Engineer: The surface this nanobody covers is a mostly helical patch, edged by a loop with two prolines, on a UPF0033 domain-containing protein from Aquificota.

The target is: MGRVIRLDVRDMEPPQPLVEISRRLGELEEGDRLEVLGSRPFVNLIPRLEELGFKYSIEEVEEGYLLTVER

The starting binder is: QVQLVESGGGLVQAGGSLRLSCAASGRTGDIYAYGWFRQAPGKEREFVAVVTGAGFIQDYAHSVKGRFTISRDNAKNTVYLQMNSLKPEDTAVYYCAVALKWSQSGEFDYWGQGTQVTVSS

Predicted structure:
């Protein structure tokens, strides 16, 4: 049984979204899920998520992009 | 407290290169992210490059992507900005900044005094 951490970065100025997402990734434990709502499709983050061994999905939604990350 | 000292600025011709350094001292174990920012005369300070966490995650402003590279030397608590293919539009005071592990909202807590970069045409 894990936590769901939700983060909305749509109102943040660069590089604040990356700093906050990175911080939350470091806090994830097995079974936790991070959900991030942003204005951009997170393309620069994907290679790093793969290198770090995270499972992820990105979905275009009405108000932007929803990134979901699991350890 | 964290102290930051930038170096490596100077005068360079367009098309040239410079490497900026930022040496951190003090409670450096509290540092989560290093950033480079710049401010040209009459303009607001703008983001240039950031590296976070263990150095894996980095990003750049669109205007410098492909020309500038941020890197860090963990043993020396130093971050670098390699600036290639410099343009007159890159002329600015460049600032190093750090975000601490416990900072909120991705804000940067400590800033250096800046180093001048001047690119002549």
């Amino acid at each position: 049984m894990g936590r769901v951490i939700r983060l909305d970065v749509r109102d943040m100025e660069p590089p604040q979204p990356l700093v906050e997402i990175s911080r939350r990734l470091g806090e994830l434990e097995e079974g936790d899920r991070l959900e991030v709502l942003g204005s951009r499709p997170f393309v620069n983050l994907i290679p790093r998520l793969e290198e770090l061994g995270f499972k992820y999905s990105i979905e275009e939604v009405e108000e932007g992009y929803l990134l979901t990350v699991e350890r | 407290q964290v102290q930051l000292v930038e170096s490596g600025g100077g005068l360079v011709q367009a098309g040239g290169s410079l490497r900026l350094s930022c040496a951190a001292s003090g409670r450096t174990g509290d540092i989560y992210a290093y950033g480079w920012f710049r401010q040209a005369p009459g303009k607001e300070r703008e983001f240039v490059a950031v590296v976070t966490g263990a150095g894996f995650i980095q990003d750049y402003a669109h205007s410098v992507k492909g020309r500038f590279t941020i890197s860090r030397d963990n043993a020396k608590n130093t971050v670098y900005l390699q600036m290639n293919s410099l343009k007159p539009e890159d002329t600015a005071v460049y600032y190093c900044a750090v975000a601490l592990k416990w900072s909120q909202s991705g804000e940067f807590d400590y800033w250096g005094q800046g180093t001048q970069v001047t690119v002549s045409s």

Analyst: Target Pro15, Leu18, Val19 and Leu52 offer hydrophobic surface, while Glu20, Ser22, Arg23, Asn44 and Arg48 offer hydrogen bonds. Binder numbering is sequential, with no antibody scheme. All structures and binding effects here are computed predictions, not experimental measurements.

Engineer: The first round is V50R/S105Q. Binder Val50 in CDR2 rests on target Pro15, and the backbone of Ser105 in CDR3 hydrogen-bonds to target Glu20. Could this weaken the interaction?

Analyst: Yes, it likely does. No reliable binding position emerges. A long, charged arginine may suit the nonpolar proline poorly, but either replacement could be responsible.

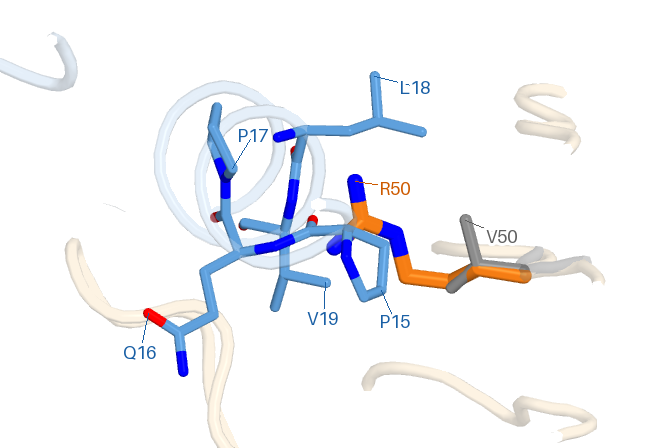
V50R is overlaid on the earlier pose near target Pro15 and Val19, with the old side chain gray, the new one orange and target residues blue. These views use one predicted model apiece and draw its polar contacts as dashes; only those that persist from model to model count as bonds in the text.

Engineer: Binder Ala33 in CDR1 touches target Val19, and the Ser103 backbone in CDR3 bonds to target Arg23. Tell me whether A33Y/S103N affects binding.

Analyst: It seems to: predicted binding weakens. The variant cannot be placed with confidence, perhaps because tyrosine is too bulky for alanine's space.

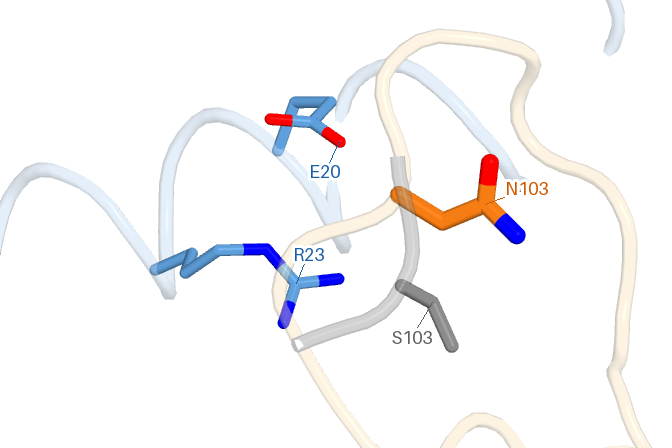
S103N is overlaid on the earlier pose beside target Glu20 and Arg23.

Engineer: Binder Asp59 in CDR2 hydrogen-bonds to target Asn44. Is the binder worse after D59A than the parent sequence?

Analyst: Yes, it is predicted to bind worse, with an uncertain pose. Alanine's methyl group cannot make that bond, which may help anchor this design.

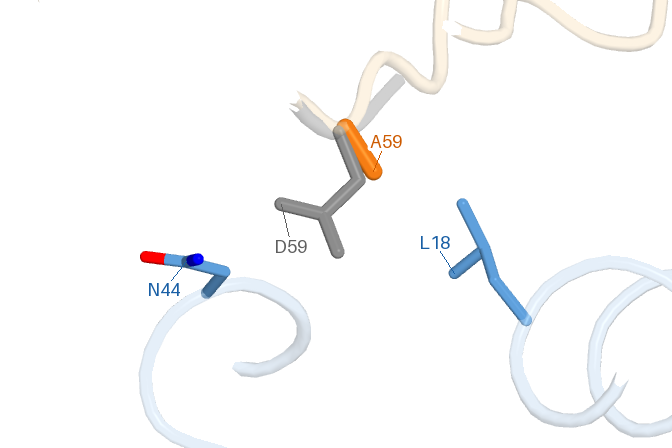
D59A is overlaid on the earlier pose near target Leu18 and Asn44.

Engineer: Binder Tyr32 in CDR1 lies against target Ser22 and Arg23 and bonds to their backbone. In CDR3, the Leu100 and Lys101 backbones bond to target Arg23, and Gly106's to Glu20. Is Y32R/L100A/K101L/G106V a help, a hindrance or neither?

Analyst: A predicted hindrance, leaving no dependable pose. Arginine might repel target Arg23, or valine might crowd glycine's spot, but the effects are not separated.

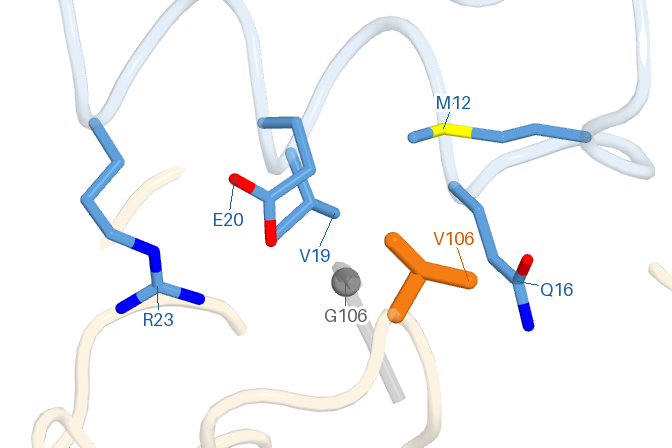
G106V is overlaid on the earlier pose near target Gln16, Val19 and Glu20.

Engineer: Could G106T alone, where the binder's backbone meets target Glu20, weaken the interaction?

Analyst: Yes, it likely does, so the starting binder remains the parent sequence. Its placement becomes unclear. Threonine branches right next to the backbone, and this site probably lacks room for that.

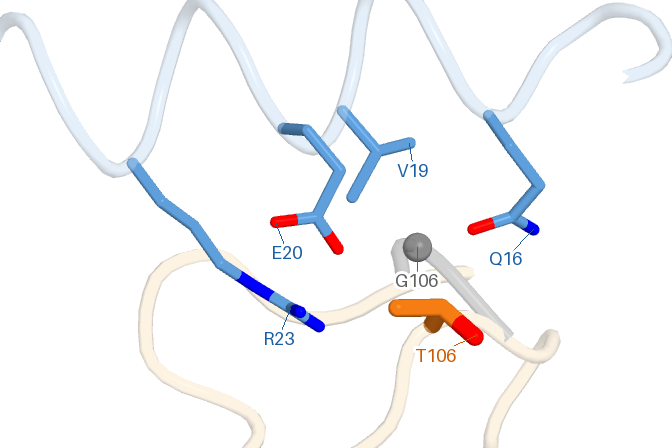
G106T is shown with target Gln16, Val19, Glu20 and Arg23.

Engineer: Binder Gly55 in CDR2 has no consistent target contact. Tell me whether G55L affects binding.

Analyst: It seems to: predicted binding improves, and this becomes the parent sequence. Leu55 lies against target Leu25 and Leu52, and its backbone bonds to Arg48. Binder Tyr32 and Ile57 also gain contacts with target Ser22. Leucine probably covers hydrophobic surface that glycine leaves exposed.

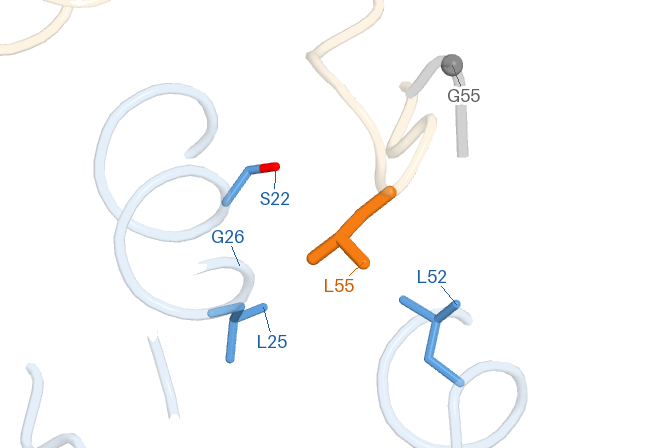
G55L is shown near target Leu25 and Leu52, with the old binder overlaid on the new pose.

Engineer: Binder Thr52 in CDR2 touches target Val19 and Ser22, hydrogen-bonding to the latter, while Ser103 now only grazes target Glu20 and Arg23. Is T52Q/S103W worse than the parent sequence?

Analyst: Yes, far worse in the prediction, with no trustworthy pose. The longer glutamine may fit badly against the helix, though tryptophan's bulk could also be responsible.

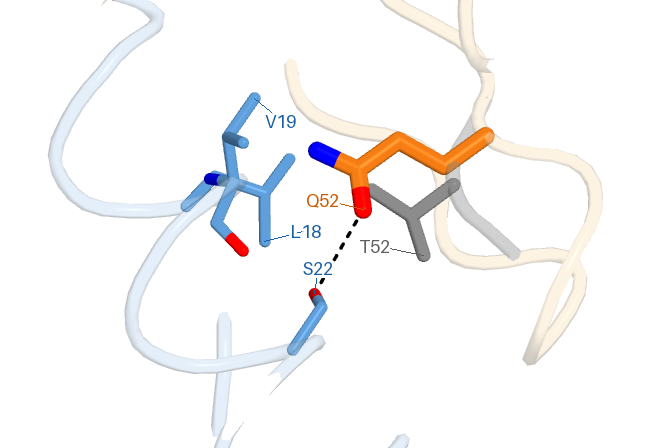
T52Q is shown with target Leu18, Val19 and Ser22.

Engineer: What is your verdict on T52I/I57F? It replaces that same threonine and Ile57 in CDR2, which touches target Leu18, Ser22 and Arg48.

Analyst: A predicted help, and both carry forward. Ile52 gives up the hydrogen bond but contacts target Leu18, Val19 and Ser22. Phe57 keeps isoleucine's partners and adds target Leu25 and Leu45. Broader hydrophobic packing from the pair probably outweighs the losses, which include binder Ala33's contact with target Val19 and binder Lys65's bond to target Asn44.

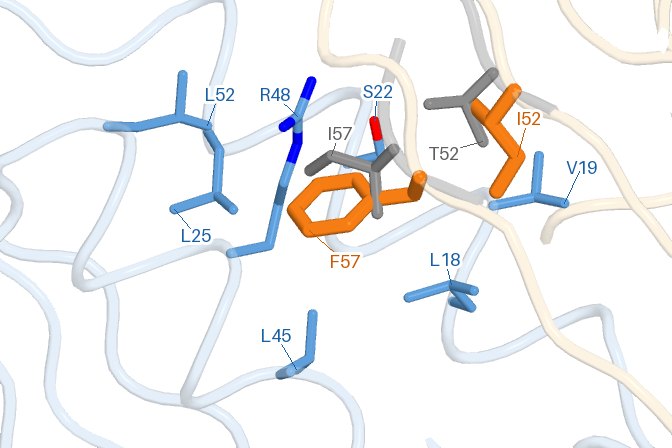
T52I/I57F is shown with target Leu18, Val19, Leu25 and Leu45.

Engineer: Binder Tyr32 now touches target Val19 and bonds to Ser22 and Arg23, while Phe56 in CDR2 skims target Arg48. The Leu100 and Gly106 backbones still bond to target Arg23 and Glu20. Could Y32F/F56G/L100T/G106S weaken the interaction?

Analyst: Unlikely; it is expected to strengthen it, and all four join the parent sequence. Ser106 nestles against target Gln16, Val19 and Glu20, adding hydrogen bonds to Glu20 and the Gln16 backbone. Binder Phe32 keeps tyrosine's packing without its bonds, Gly56 and Thr100 contact the target as their predecessors do, and Lys101 loses its bond. Serine's small polar side chain is a plausible contributor, but it is not isolated here.

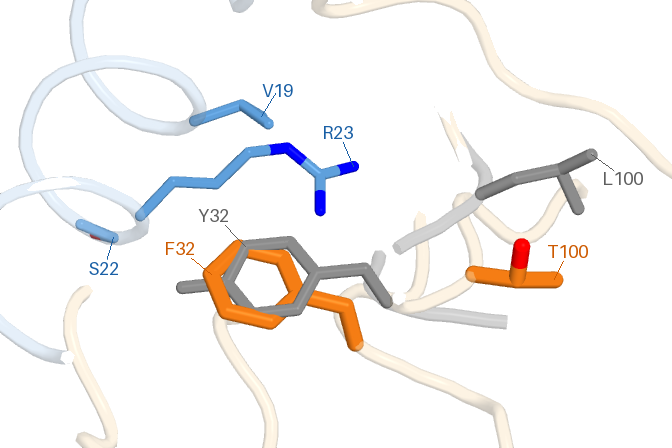
Y32F/L100T is shown with target Val19, Ser22 and Arg23.

Engineer: Binder Ile52 sits against target Leu18, Val19 and Ser22. Tell me whether I52M affects binding.

Analyst: It seems to: modelled binding weakens, so isoleucine stays. Methionine touches the same residues, and the contacts do not explain the difference.

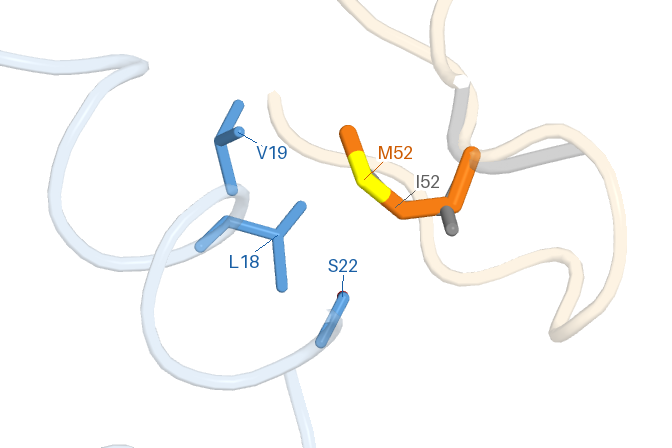
I52M is shown with target Leu18, Val19 and Ser22.

Engineer: The binder's Thr100 and Ser105 backbones bond to target Arg23, which Lys101 brushes, and Ser106 bonds to target Gln16 and Glu20. Is T100L/K101N/S105G/S106T worse than the parent sequence?

Analyst: Yes, it is predicted to bind far worse. The first three positions keep their contacts. Thr106 bonds to target Gln16 but loses the Glu20 bonds, and both it and binder Phe108 lose target Val19. Branching at 106 is again a suspect, though the other replacements may contribute.

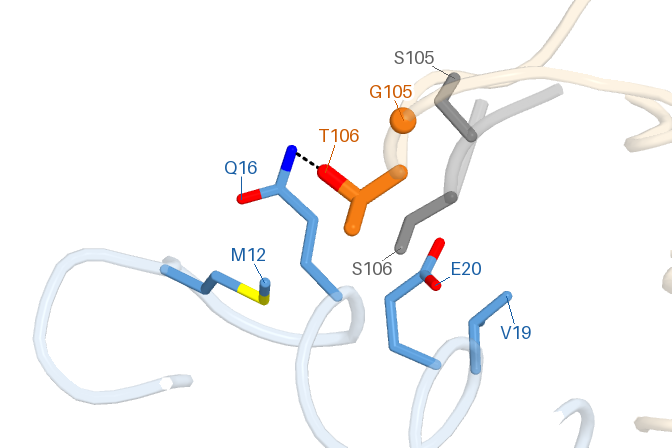
S105G/S106T is shown with target Gln16, Val19 and Glu20.

Engineer: Binder Leu55 touches target Ser22 and Leu52 and bonds to Arg48, which Gly56 grazes. Ile52 and Ser106 sit as before. Is I52V/L55P/G56L/S106A a help, a hindrance or neither?

Analyst: A hindrance, by the prediction. Val52 keeps isoleucine's partners, and Pro55 disengages while Leu56 takes over its packing. Ala106 retains the packing and backbone bond but has no hydroxyl for the other bonds. Lost hydrogen bonds or proline's rigidity could explain the decline.

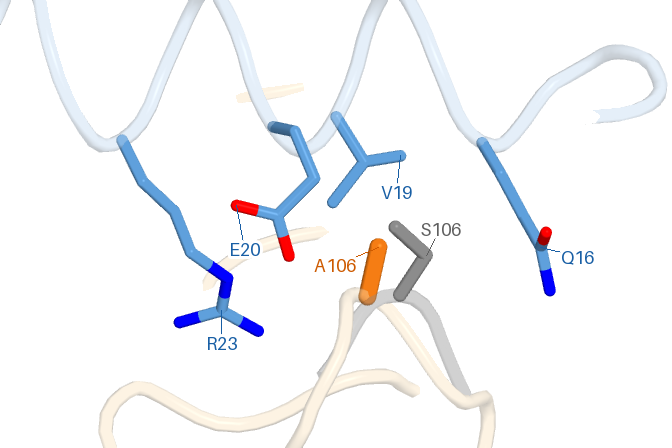
S106A is shown with target Gln16, Val19 and Glu20.

Engineer: Could S106I alone, replacing the serine that bonds to target Gln16 and Glu20, weaken the interaction?

Analyst: Yes, the predicted loss is large, and serine stays. No convincing pose remains. Isoleucine lacks the hydroxyl and branches like valine and threonine, supporting the idea of a cramped site.

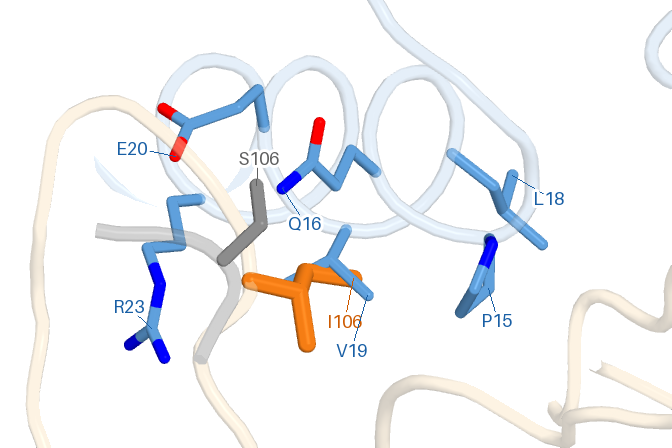
S106I is overlaid on the earlier pose near target Gln16, Val19 and Glu20.

Engineer: Binder Gln58 in CDR2 lightly touches target Leu18 and Asn44. In CDR3, Ala99 and Ser103 skim target Arg23, and Trp102 has no lasting contact. Tell me whether Q58T/A99L/W102S/S103N affects binding.

Analyst: It seems to: computed binding improves, making this the parent sequence. The Thr58 backbone bonds to target Asn44, the Asn103 and Gln104 backbones bond to target Arg23, and Ser102 stays unengaged. Leu99 covers target Val19 as binder Phe32 and Ile52 leave it, and binder Phe37 loses target Pro15. The loops may be settling more favorably, but no single replacement can take the credit.

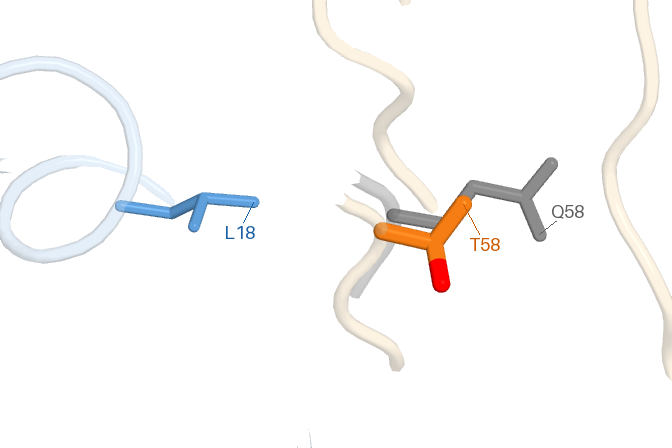
Q58T is shown with target Leu18.

Engineer: Binder Gln104 in CDR3 now has that backbone bond to target Arg23. Is the binder worse after Q104P?

Analyst: No, it is predicted to bind about the same, and the parent sequence stands. Proline keeps the bond, presumably through its carbonyl oxygen, and binder Phe32 regains target Val19.

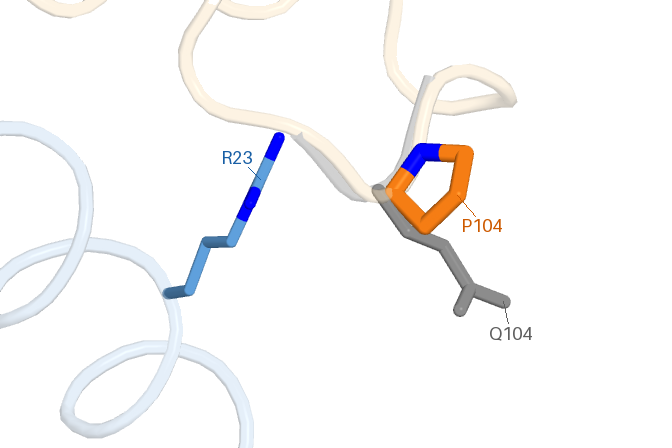
Q104P is shown with target Arg23.

Engineer: Binder Phe32 rests on target Ser22 and Arg23, and Gln104 bonds to that arginine. What is your verdict on F32Q/Q104Y?

Analyst: A large predicted hindrance. Gln32 touches and bonds to target Arg23 but loses Ser22. Tyr104 only brushes the arginine, while binder Ile52 regains target Val19. Losing the ring at 32, the backbone bond at 104, or both may be the cause.

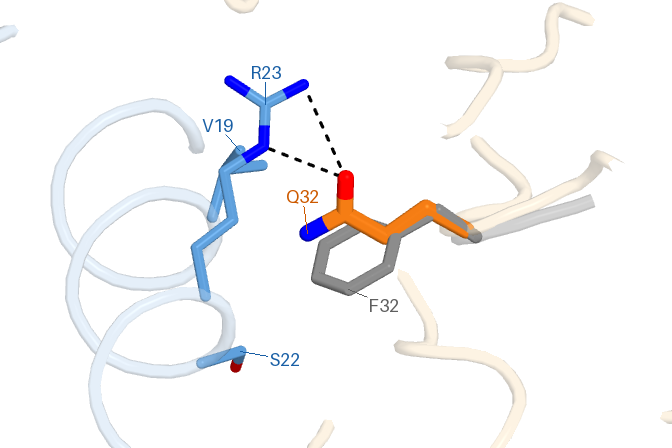
F32Q is shown with target Val19, Ser22 and Arg23.

Engineer: Which design comes out best overall?

Analyst: The one carrying Y32F/T52I/G55L/F56G/I57F/Q58T/A99L/L100T/W102S/S103N/G106S. It is predicted to bind far better than the starting binder, with a confidently modelled interface.

Its sequence is: QVQLVESGGGLVQAGGSLRLSCAASGRTGDIFAYGWFRQAPGKEREFVAVVIGALGFTDYAHSVKGRFTISRDNAKNTVYLQMNSLKPEDTAVYYCAVLTKSNQSSEFDYWGQGTQVTVSS

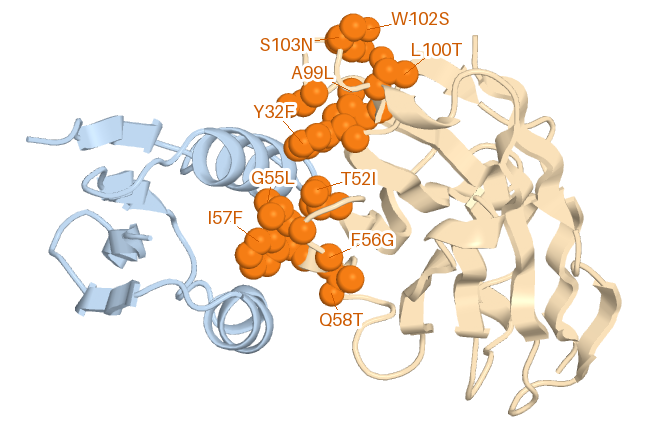
The whole final complex shows the target in pale blue and the binder in pale orange, with side chains that differ from the start as orange spheres.

Engineer: So what does this target want from a binder?

Analyst: The predictions favor hydrophobic side chains in CDR2: Phe57 against the target's cluster of leucines, supported by Ile52 and Leu55. Only Leu55 shows its benefit as a lone replacement. Binder Phe47, Val50 and Phe108 cover target Pro15, binder Leu99 covers target Val19, and an aromatic ring at binder position 32 lies against target Ser22 and Arg23.

They also favor a CDR3 backbone that bonds to target Arg23 through positions 103 to 105, a backbone bond from position 58 to target Asn44, and a small serine at 106 bonding to target Glu20.

They disfavor branched side chains at binder position 106, methionine at 52 and, at least in the starting design, alanine at 59. Arginine at 32 or 50, glutamine at 32 or 52, tyrosine at 33 or 104, tryptophan at 103 and proline at 55 also look risky, though each appears only alongside other replacements.